# A minibinder on a phage tail completion protein

The binder covered a mixed surface on the tail completion protein of an uncultured Caudovirales phage: a loop with exposed backbone and nonpolar side chains, a second loop bearing a phenylalanine, and an acidic stretch of helix. Every structure and outcome described here came from a model's predictions, and none from experiment.

Target sequence: MAAVTALRATLAAALANASVWSVFSFPPTSVIANSIYIQPDDEYLTFSNQKYDTVGPTANFKIVMIVPMFDNQANLADIEEFMVAVVNKLADSTLNYRVSNMSAPVVLGLEQGQMLSAELSVSIVTEWS

Starting binder, 67 residues: SAERRFARRQADRLVEAYQSGRISEEEAVRKFGYMRGSPFPLLSQAFDEAFRENGLYDEFMEEIRRQ

Predicted structure:
Amino acid sequence: MAAVTALRATLAAALANASVWSVFSFPPTSVIANSIYIQPDDEYLTFSNQKYDTVGPTANFKIVMIVPMFDNQANLADIEEFMVAVVNKLADSTLNYRVSNMSAPVVLGLEQGQMLSAELSVSIVTEWS
Amino acid sequence: SAERRFARRQADRLVEAYQSGRISEEEAVRKFGYMRGSPFPLLSQAFDEAFRENGLYDEFMEEIRRQ
Repeated sequence: MAAVTALRATLAAALANASVWSVFSFPPTSVIANSIYIQPDDEYLTFSNQKYDTVGPTANFKIVMIVPMFDNQANLADIEEFMVAVVNKLADSTLNYRVSNMSAPVVLGLEQGQMLSAELSVSIVTEWS
Repeated sequence: SAERRFARRQADRLVEAYQSGRISEEEAVRKFGYMRGSPFPLLSQAFDEAFRENGLYDEFMEEIRRQ
């Protein structure tokens, strides 16, 4: 059963916005501006350990958001607004999700210019059959 | 639309960064060139529109051609 693979694909579809950003469900060789990368988190699956738990394991994802960096003063608003847009996409989805935290943004120095990157931690309940 | 606002906001931030003196003209021209080359028309259009509305477009396009 590829339940987690299907979940990762559903998450990518839920975050899609083909007019303004790219979504990739895999780690990139290089990043581009206005993109989302969906990566398994360190503890990919978290199990309940309850014998009678009818809920499947939680799948943990790291959603990496990339925005262009124009100066050091305005960049937080851009990544914060991207985070809000991503969370709104999740809220409009059918996924049983929980957002736990956002990492501190980091600057990526790339050939095409600097980017600002942050990670949103999302947990999604899987169905266990 | 939320997509147009997203694109225009990024464009407005680059204009503001340049006009406030927080980044140099050389840096602003490079970032404008990158963003207007976006594969997403809403993004490239937003940057062209924002720079036209602020009287920067012709100058920046000339600087890009010099490079």

At the start, the binder's first helix ran from the target's N17 and V20 past its acidic E81 and D78 to F70 and D71. The second helix lay against the target's A33, P68 and F70, while the following loop and the start of the third helix covered target residues A18 to W21. Each mutant carried edits to the binder and was compared with the baseline, the best design up to that point.

## The loop beside the target's S22

The first edit was F40H, and predicted affinity increased greatly. In the binder's loop, F40 had rested on target residues A18 to W21. Histidine kept most of that packing, reached the target's N34, and hydrogen-bonded to S22, including its backbone. Nearby, the binder's P41 and L42 settled onto the target's S19, with L42 forming a backbone-to-backbone hydrogen bond. A flat ring with polar nitrogens probably suited this site because it could both cover the surface and satisfy its polar groups. F40H entered the baseline.

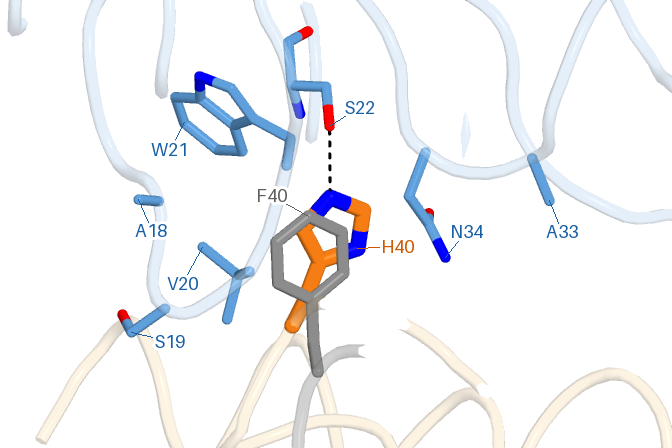
F40H is shown beside the target's S19, V20, W21 and S22, with the old side chain in gray, the new one in orange and target residues in blue. Throughout, dashed lines are the polar contacts of just the one model drawn; the text follows the consensus of the predictions, so the two can differ.

## The first two helices, from the target's V20 to F70

With Q10R, in the first helix, the predicted effect was negative. Arginine kept the glutamine's hydrogen bond to the target's N34, traded P68 for F70, and made a salt bridge with D78. Elsewhere, the binder's Y34 lost its hydrogen bond to the target's A33 backbone and its contact with M115. Those losses may have outweighed the new charge pair in this background, and the edit was dropped.

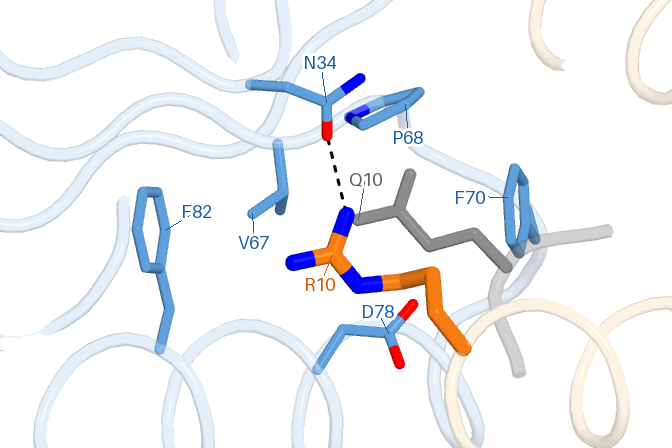
Q10R is shown with the target's N34, P68, F70 and D78.

The F6Y mutant was expected to be a weaker binder. One turn earlier on the same helix, F6 had packed against the target's V20, W21, E81 and F82. Tyrosine gained a hydrogen bond to N34 but left W21 and F82. In this setting, the hydroxyl seemed to draw the ring away from its aromatic neighbours. The baseline kept F6.

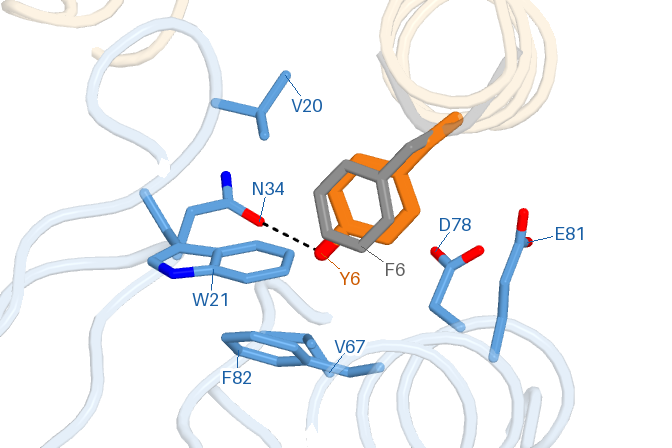
F6Y is shown among the target's V20, W21, N34, E81 and F82.

K31Q, in the second helix, left predicted affinity essentially unchanged. Glutamine still lay against the target's F70 but lacked the lysine's hydrogen bond to that residue's backbone. Neither the bond nor the positive charge appeared to matter much, and the edit was not adopted.

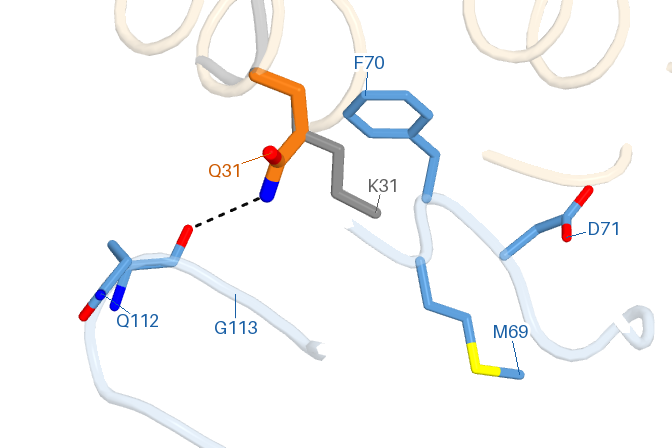
K31Q is shown next to the target's M69, F70 and D71.

Combining F6Y/K31Q/M35Q made the design more likely to bind, by the model. This time the binder's Y6 kept the phenylalanine's contacts with the target's V20, W21, E81 and F82, and Q31 stayed on F70. In the second helix, M35 had packed on the target's P68 and F70, whereas Q35 hydrogen-bonded to N34. The binder's Q10 moved from the target's N34 and P68 toward D78.

Since neither F6Y nor K31Q had helped alone, M35Q was a plausible contributor, its amide giving the target's asparagine a polar partner. It was never tried by itself, however, so the gain belonged to the combination. All three edits were carried forward.

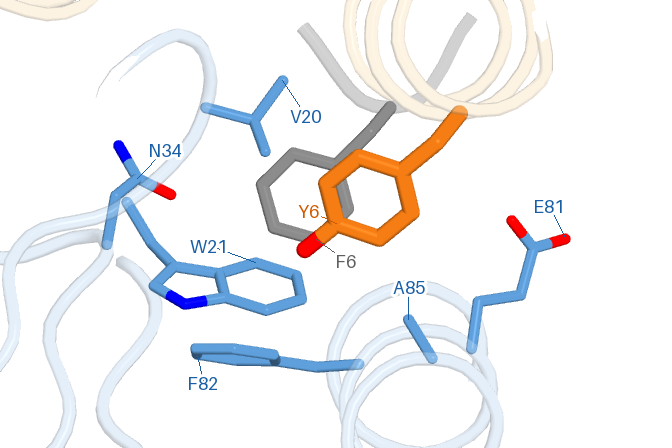
F6Y is shown with the target's V20, W21, E81, F82 and A85.

## Around the target's V20 and W21

For Y6I/A17S/H40L, the predicted effect was strongly negative. The binder's I6 touched only the target's E81, abandoning V20, W21 and F82. S17, later in the first helix, added a hydrogen bond to the target's D71. L40 still covered the target's V20 and W21, but its hydrocarbon side chain could not replace histidine's hydrogen bonds to S22. Either lost ring could have accounted for the decline, and the mutant was discarded.

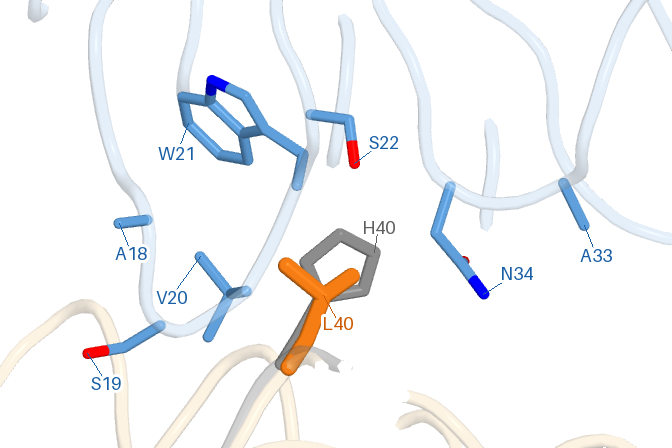
H40L is shown against the target's S19, V20, W21 and S22.

Predicted affinity also decreased sharply with Y6R. Arginine remained against the target's E81 and F82 but lost V20 and W21, and no salt bridge formed despite the nearby glutamate. The binder's I23 and E27 also came away from the target's F70. A flexible, charged chain was apparently a poor substitute for a broad ring in this largely nonpolar site, so Y6 stayed.

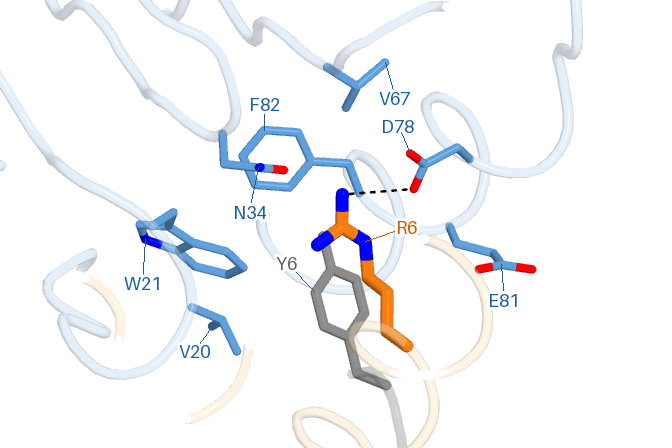
Y6R is shown among the target's V20, W21, E81 and F82.

L43N, near the start of the third helix, had a neutral predicted effect. Leucine had packed on the target's V20 and N34, while asparagine only grazed S19 and N34. That so much contact could go at little cost suggested that the leucine was not essential here. The baseline was unchanged.

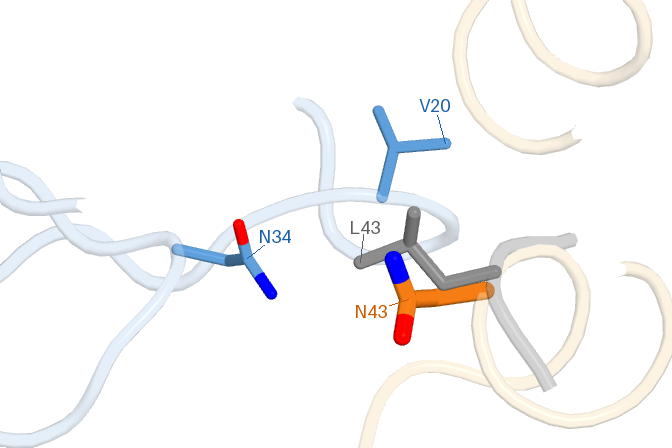
L43N is shown beside the target's V20 and N34.

The L14Q/P41R/L43I mutant was expected to bind about as well as the baseline. In the first helix, Q14 lay on the target's F70 as leucine had. R41 replaced proline's packing on the target's S19 with a hydrogen bond between backbones, and I43 kept V20 while losing N34. These positions appeared tolerant, although opposing effects could have cancelled. None of the edits was retained.

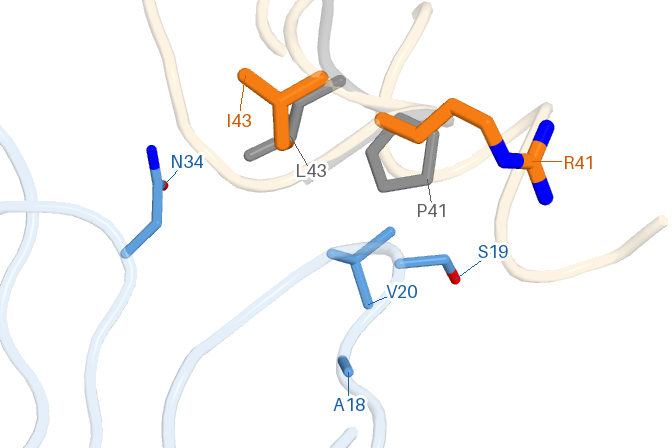
L43I and P41R are shown near the target's S19, V20 and N34.

H40K made the design far less likely to bind, by the model. Lysine lay along the target's V20, W21, S22 and N34, but the hydrogen bonds to S22 disappeared. Occupying the site with a potential donor was evidently insufficient. Histidine's rigid ring probably held its nitrogens where they were needed, which a mobile lysine tip could not do. H40 remained.

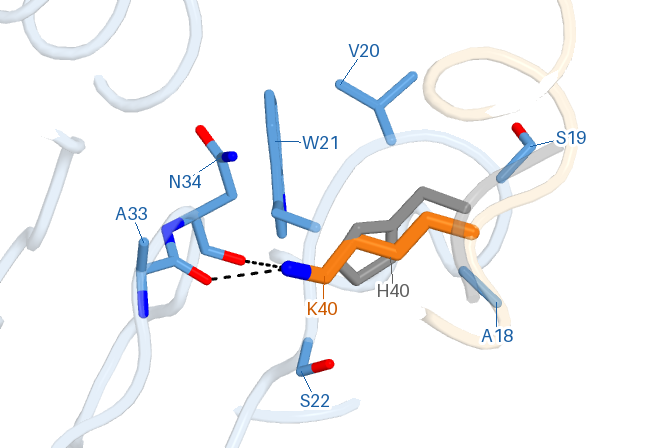
H40K is shown with the target's V20, W21, S22 and N34.

Reverting with Y6F made no appreciable difference to predicted affinity. Both rings packed on the target's V20, W21, E81 and F82. Together with the earlier mutants, this suggested that the ring did the useful work, and that the hydroxyl was harmless when it left the packing intact. The baseline kept tyrosine.

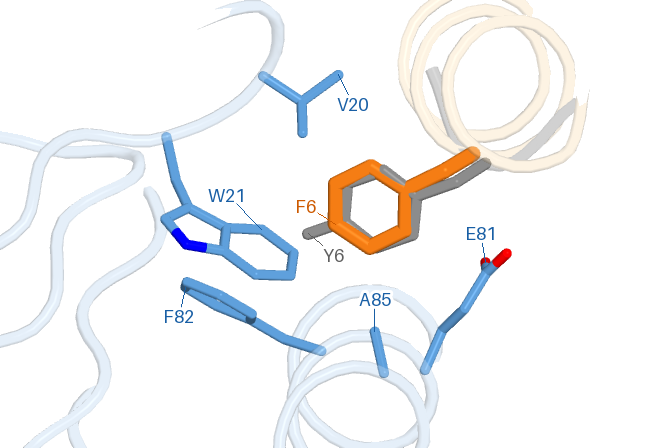
Y6F is shown against the target's V20, W21, E81 and F82.

## The target's F70 loop and acidic helix

With Q31F, predicted affinity decreased. Phenylalanine extended the glutamine's contact with the target's F70 to P68 and M69, but the binder's E27 lost F70, H40 lost N34 and L43 lost V20. The bulky ring may have shifted the binder at the expense of packing elsewhere, something the more flexible lysine and glutamine could avoid. The edit was set aside.

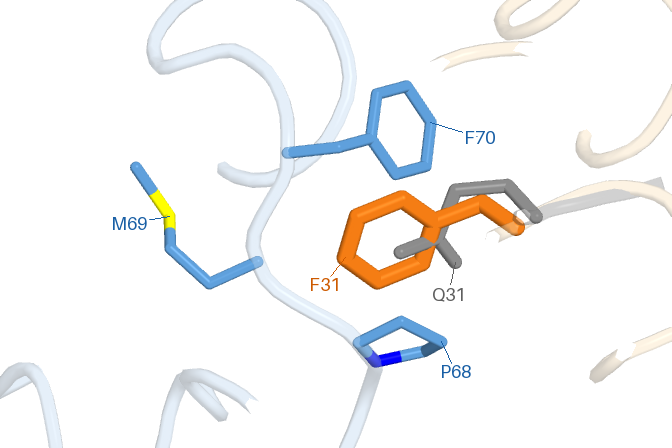
Q31F is shown beside the target's P68, M69 and F70.

Q10R was tried again on the current baseline, and the mutant was expected to be a stronger binder. Q10 had merely rested against the target's D78. Arginine formed a salt bridge with it and hydrogen-bonded to N34, as its long side chain and spread-out positive charge allowed.

Those bonds had also appeared in the earlier Q10R mutant, so they could not explain the reversal alone. The binder now carried Y6, Q31 and Q35, and this time its Y34 kept the hydrogen bond to the target's A33. The changed surroundings may have let arginine fit with less disruption. Q10R joined the baseline.

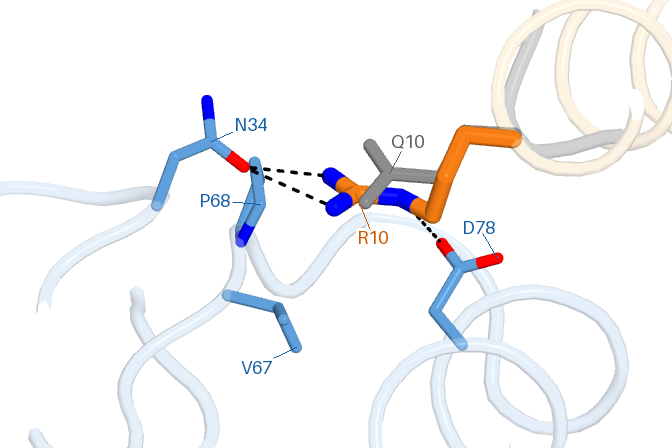
Q10R is shown with the target's N34, P68 and D78.

Y6F/R10Q/H40N had a strongly negative predicted effect. The model could not place this mutant reliably, so its contacts were unknown. Its sequence, though, differed from the earlier, neutral Y6F mutant only by H40N, which pointed to the loss of histidine. Asparagine can form hydrogen bonds, but it probably lacked the reach and ring surface to engage the target's S22 while covering V20 and W21. The edits were rejected.

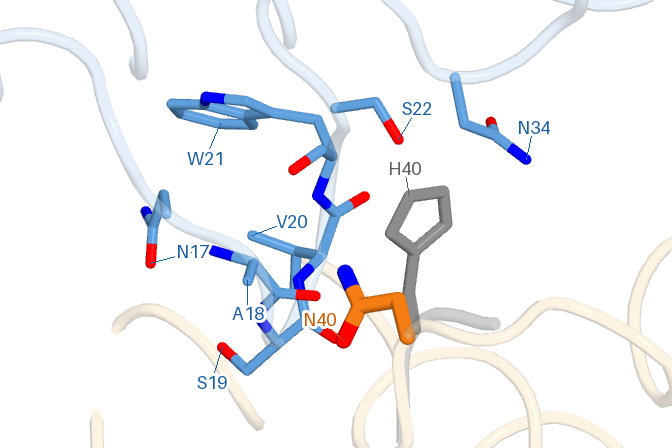
H40N is shown near the target's V20, W21 and S22, with the mutant laid onto the baseline's pose.

The I23A mutant was less likely to bind, by the model. In the loop after the binder's first helix, I23 had packed on the target's F70 and D71. Alanine scarcely reached F70, and new contact from the binder's A17 apparently did not compensate. A larger nonpolar side chain seemed useful for covering the exposed ring, and I23 was kept.

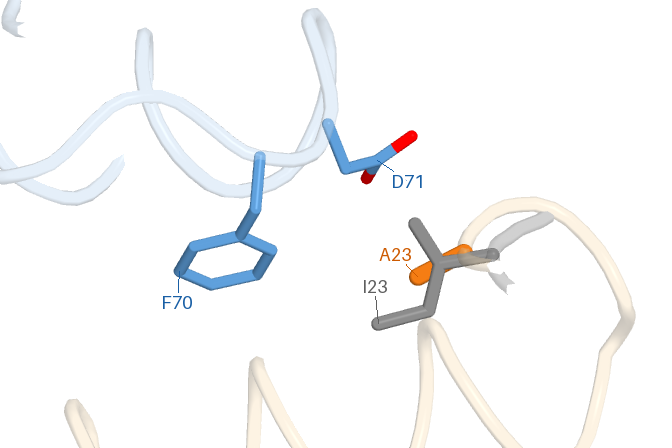
I23A is shown next to the target's F70 and D71.

## The third helix and the target's S19

L42M left predicted affinity about where it was. Methionine preserved both the packing on the target's S19 and the hydrogen bond between their backbones. Because that bond used no side-chain atoms, there was probably little for the edit to change, and it was not carried forward.

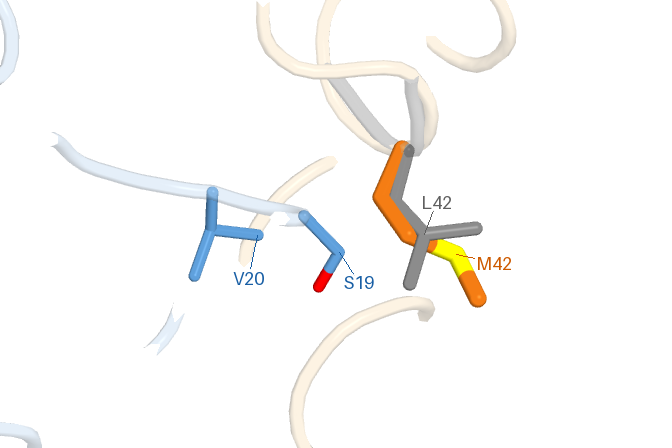
L42M is shown beside the target's S19 and V20.

R10Q/R22Q/L43A was expected to be a much weaker binder, and no dependable binding arrangement emerged. In the baseline, R10 and the loop residue R22 had formed salt bridges with the target's D78 and D71, respectively, while L43 had packed on V20 and N34. The edits removed both charges and shortened the leucine. Q10 and N43 had each been workable before, which cast suspicion on R22Q, but no mutant separated its effect from the others. The baseline stood.

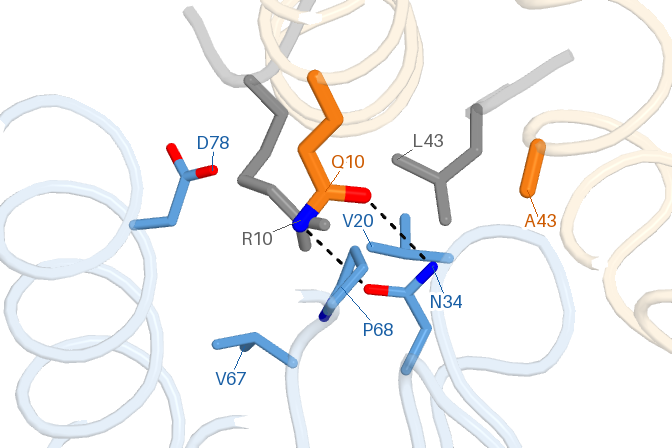
R10Q and L43A are shown with the target's V20, N34, P68 and D78.

For L42E, the predicted effect was negligible. Glutamate, like leucine and methionine, touched the target's S19 and kept the backbone hydrogen bond. Tolerance of a negative charge supported the idea that this position contributed mainly through its main chain. Leucine was retained.

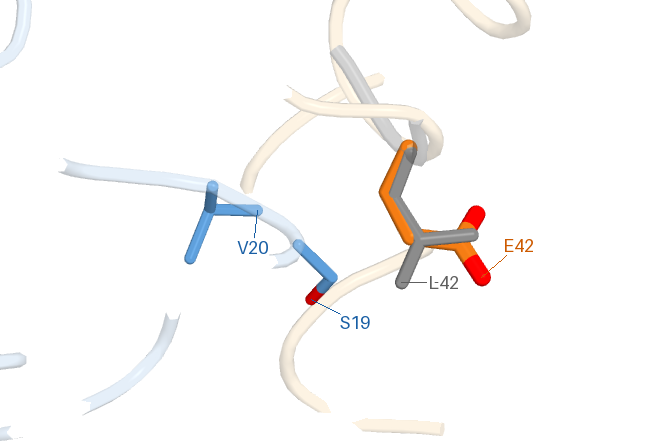
L42E is shown beside the target's S19 and V20.

## The whole interface

The best design overall carried F6Y/Q10R/K31Q/M35Q/F40H. It was expected to be a much stronger binder than the starting design, and the model was confident in its interface.

Final binder: SAERRYARRRADRLVEAYQSGRISEEEAVRQFGYQRGSPHPLLSQAFDEAFRENGLYDEFMEEIRRQ

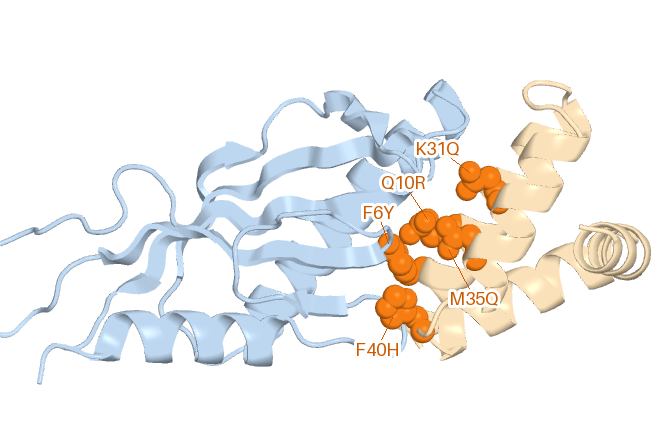
The final complex is shown with the target in pale blue, the binder in pale orange, and side chains that differ from the start as orange spheres.

The predictions most clearly favored histidine at binder position 40, covering the target's V20 and W21 while hydrogen-bonding to S22. At position 6 they favored an aromatic ring against the target's V20, E81 and F82, with phenylalanine and tyrosine comparable once Q31 and Q35 were present. In that background they also preferred arginine at position 10, linking the target's N34 and D78.

The favored design offered Q35 to the target's N34, covered F70 with I23, and met the acidic D71, D78 and E81 with R9, R13 and R22, although among these only I23 was tested alone. Binder positions 42 and 43 tolerated polar replacements made singly, as did 14 and 41 in a combined mutant.

The predictions argued against replacing H40, losing the ring at binder position 6, shrinking I23 to alanine, putting phenylalanine at 31, or stripping R10, R22 and L43 together. Added contacts were not enough in themselves: the model tended to favor those that left the surrounding interface in place.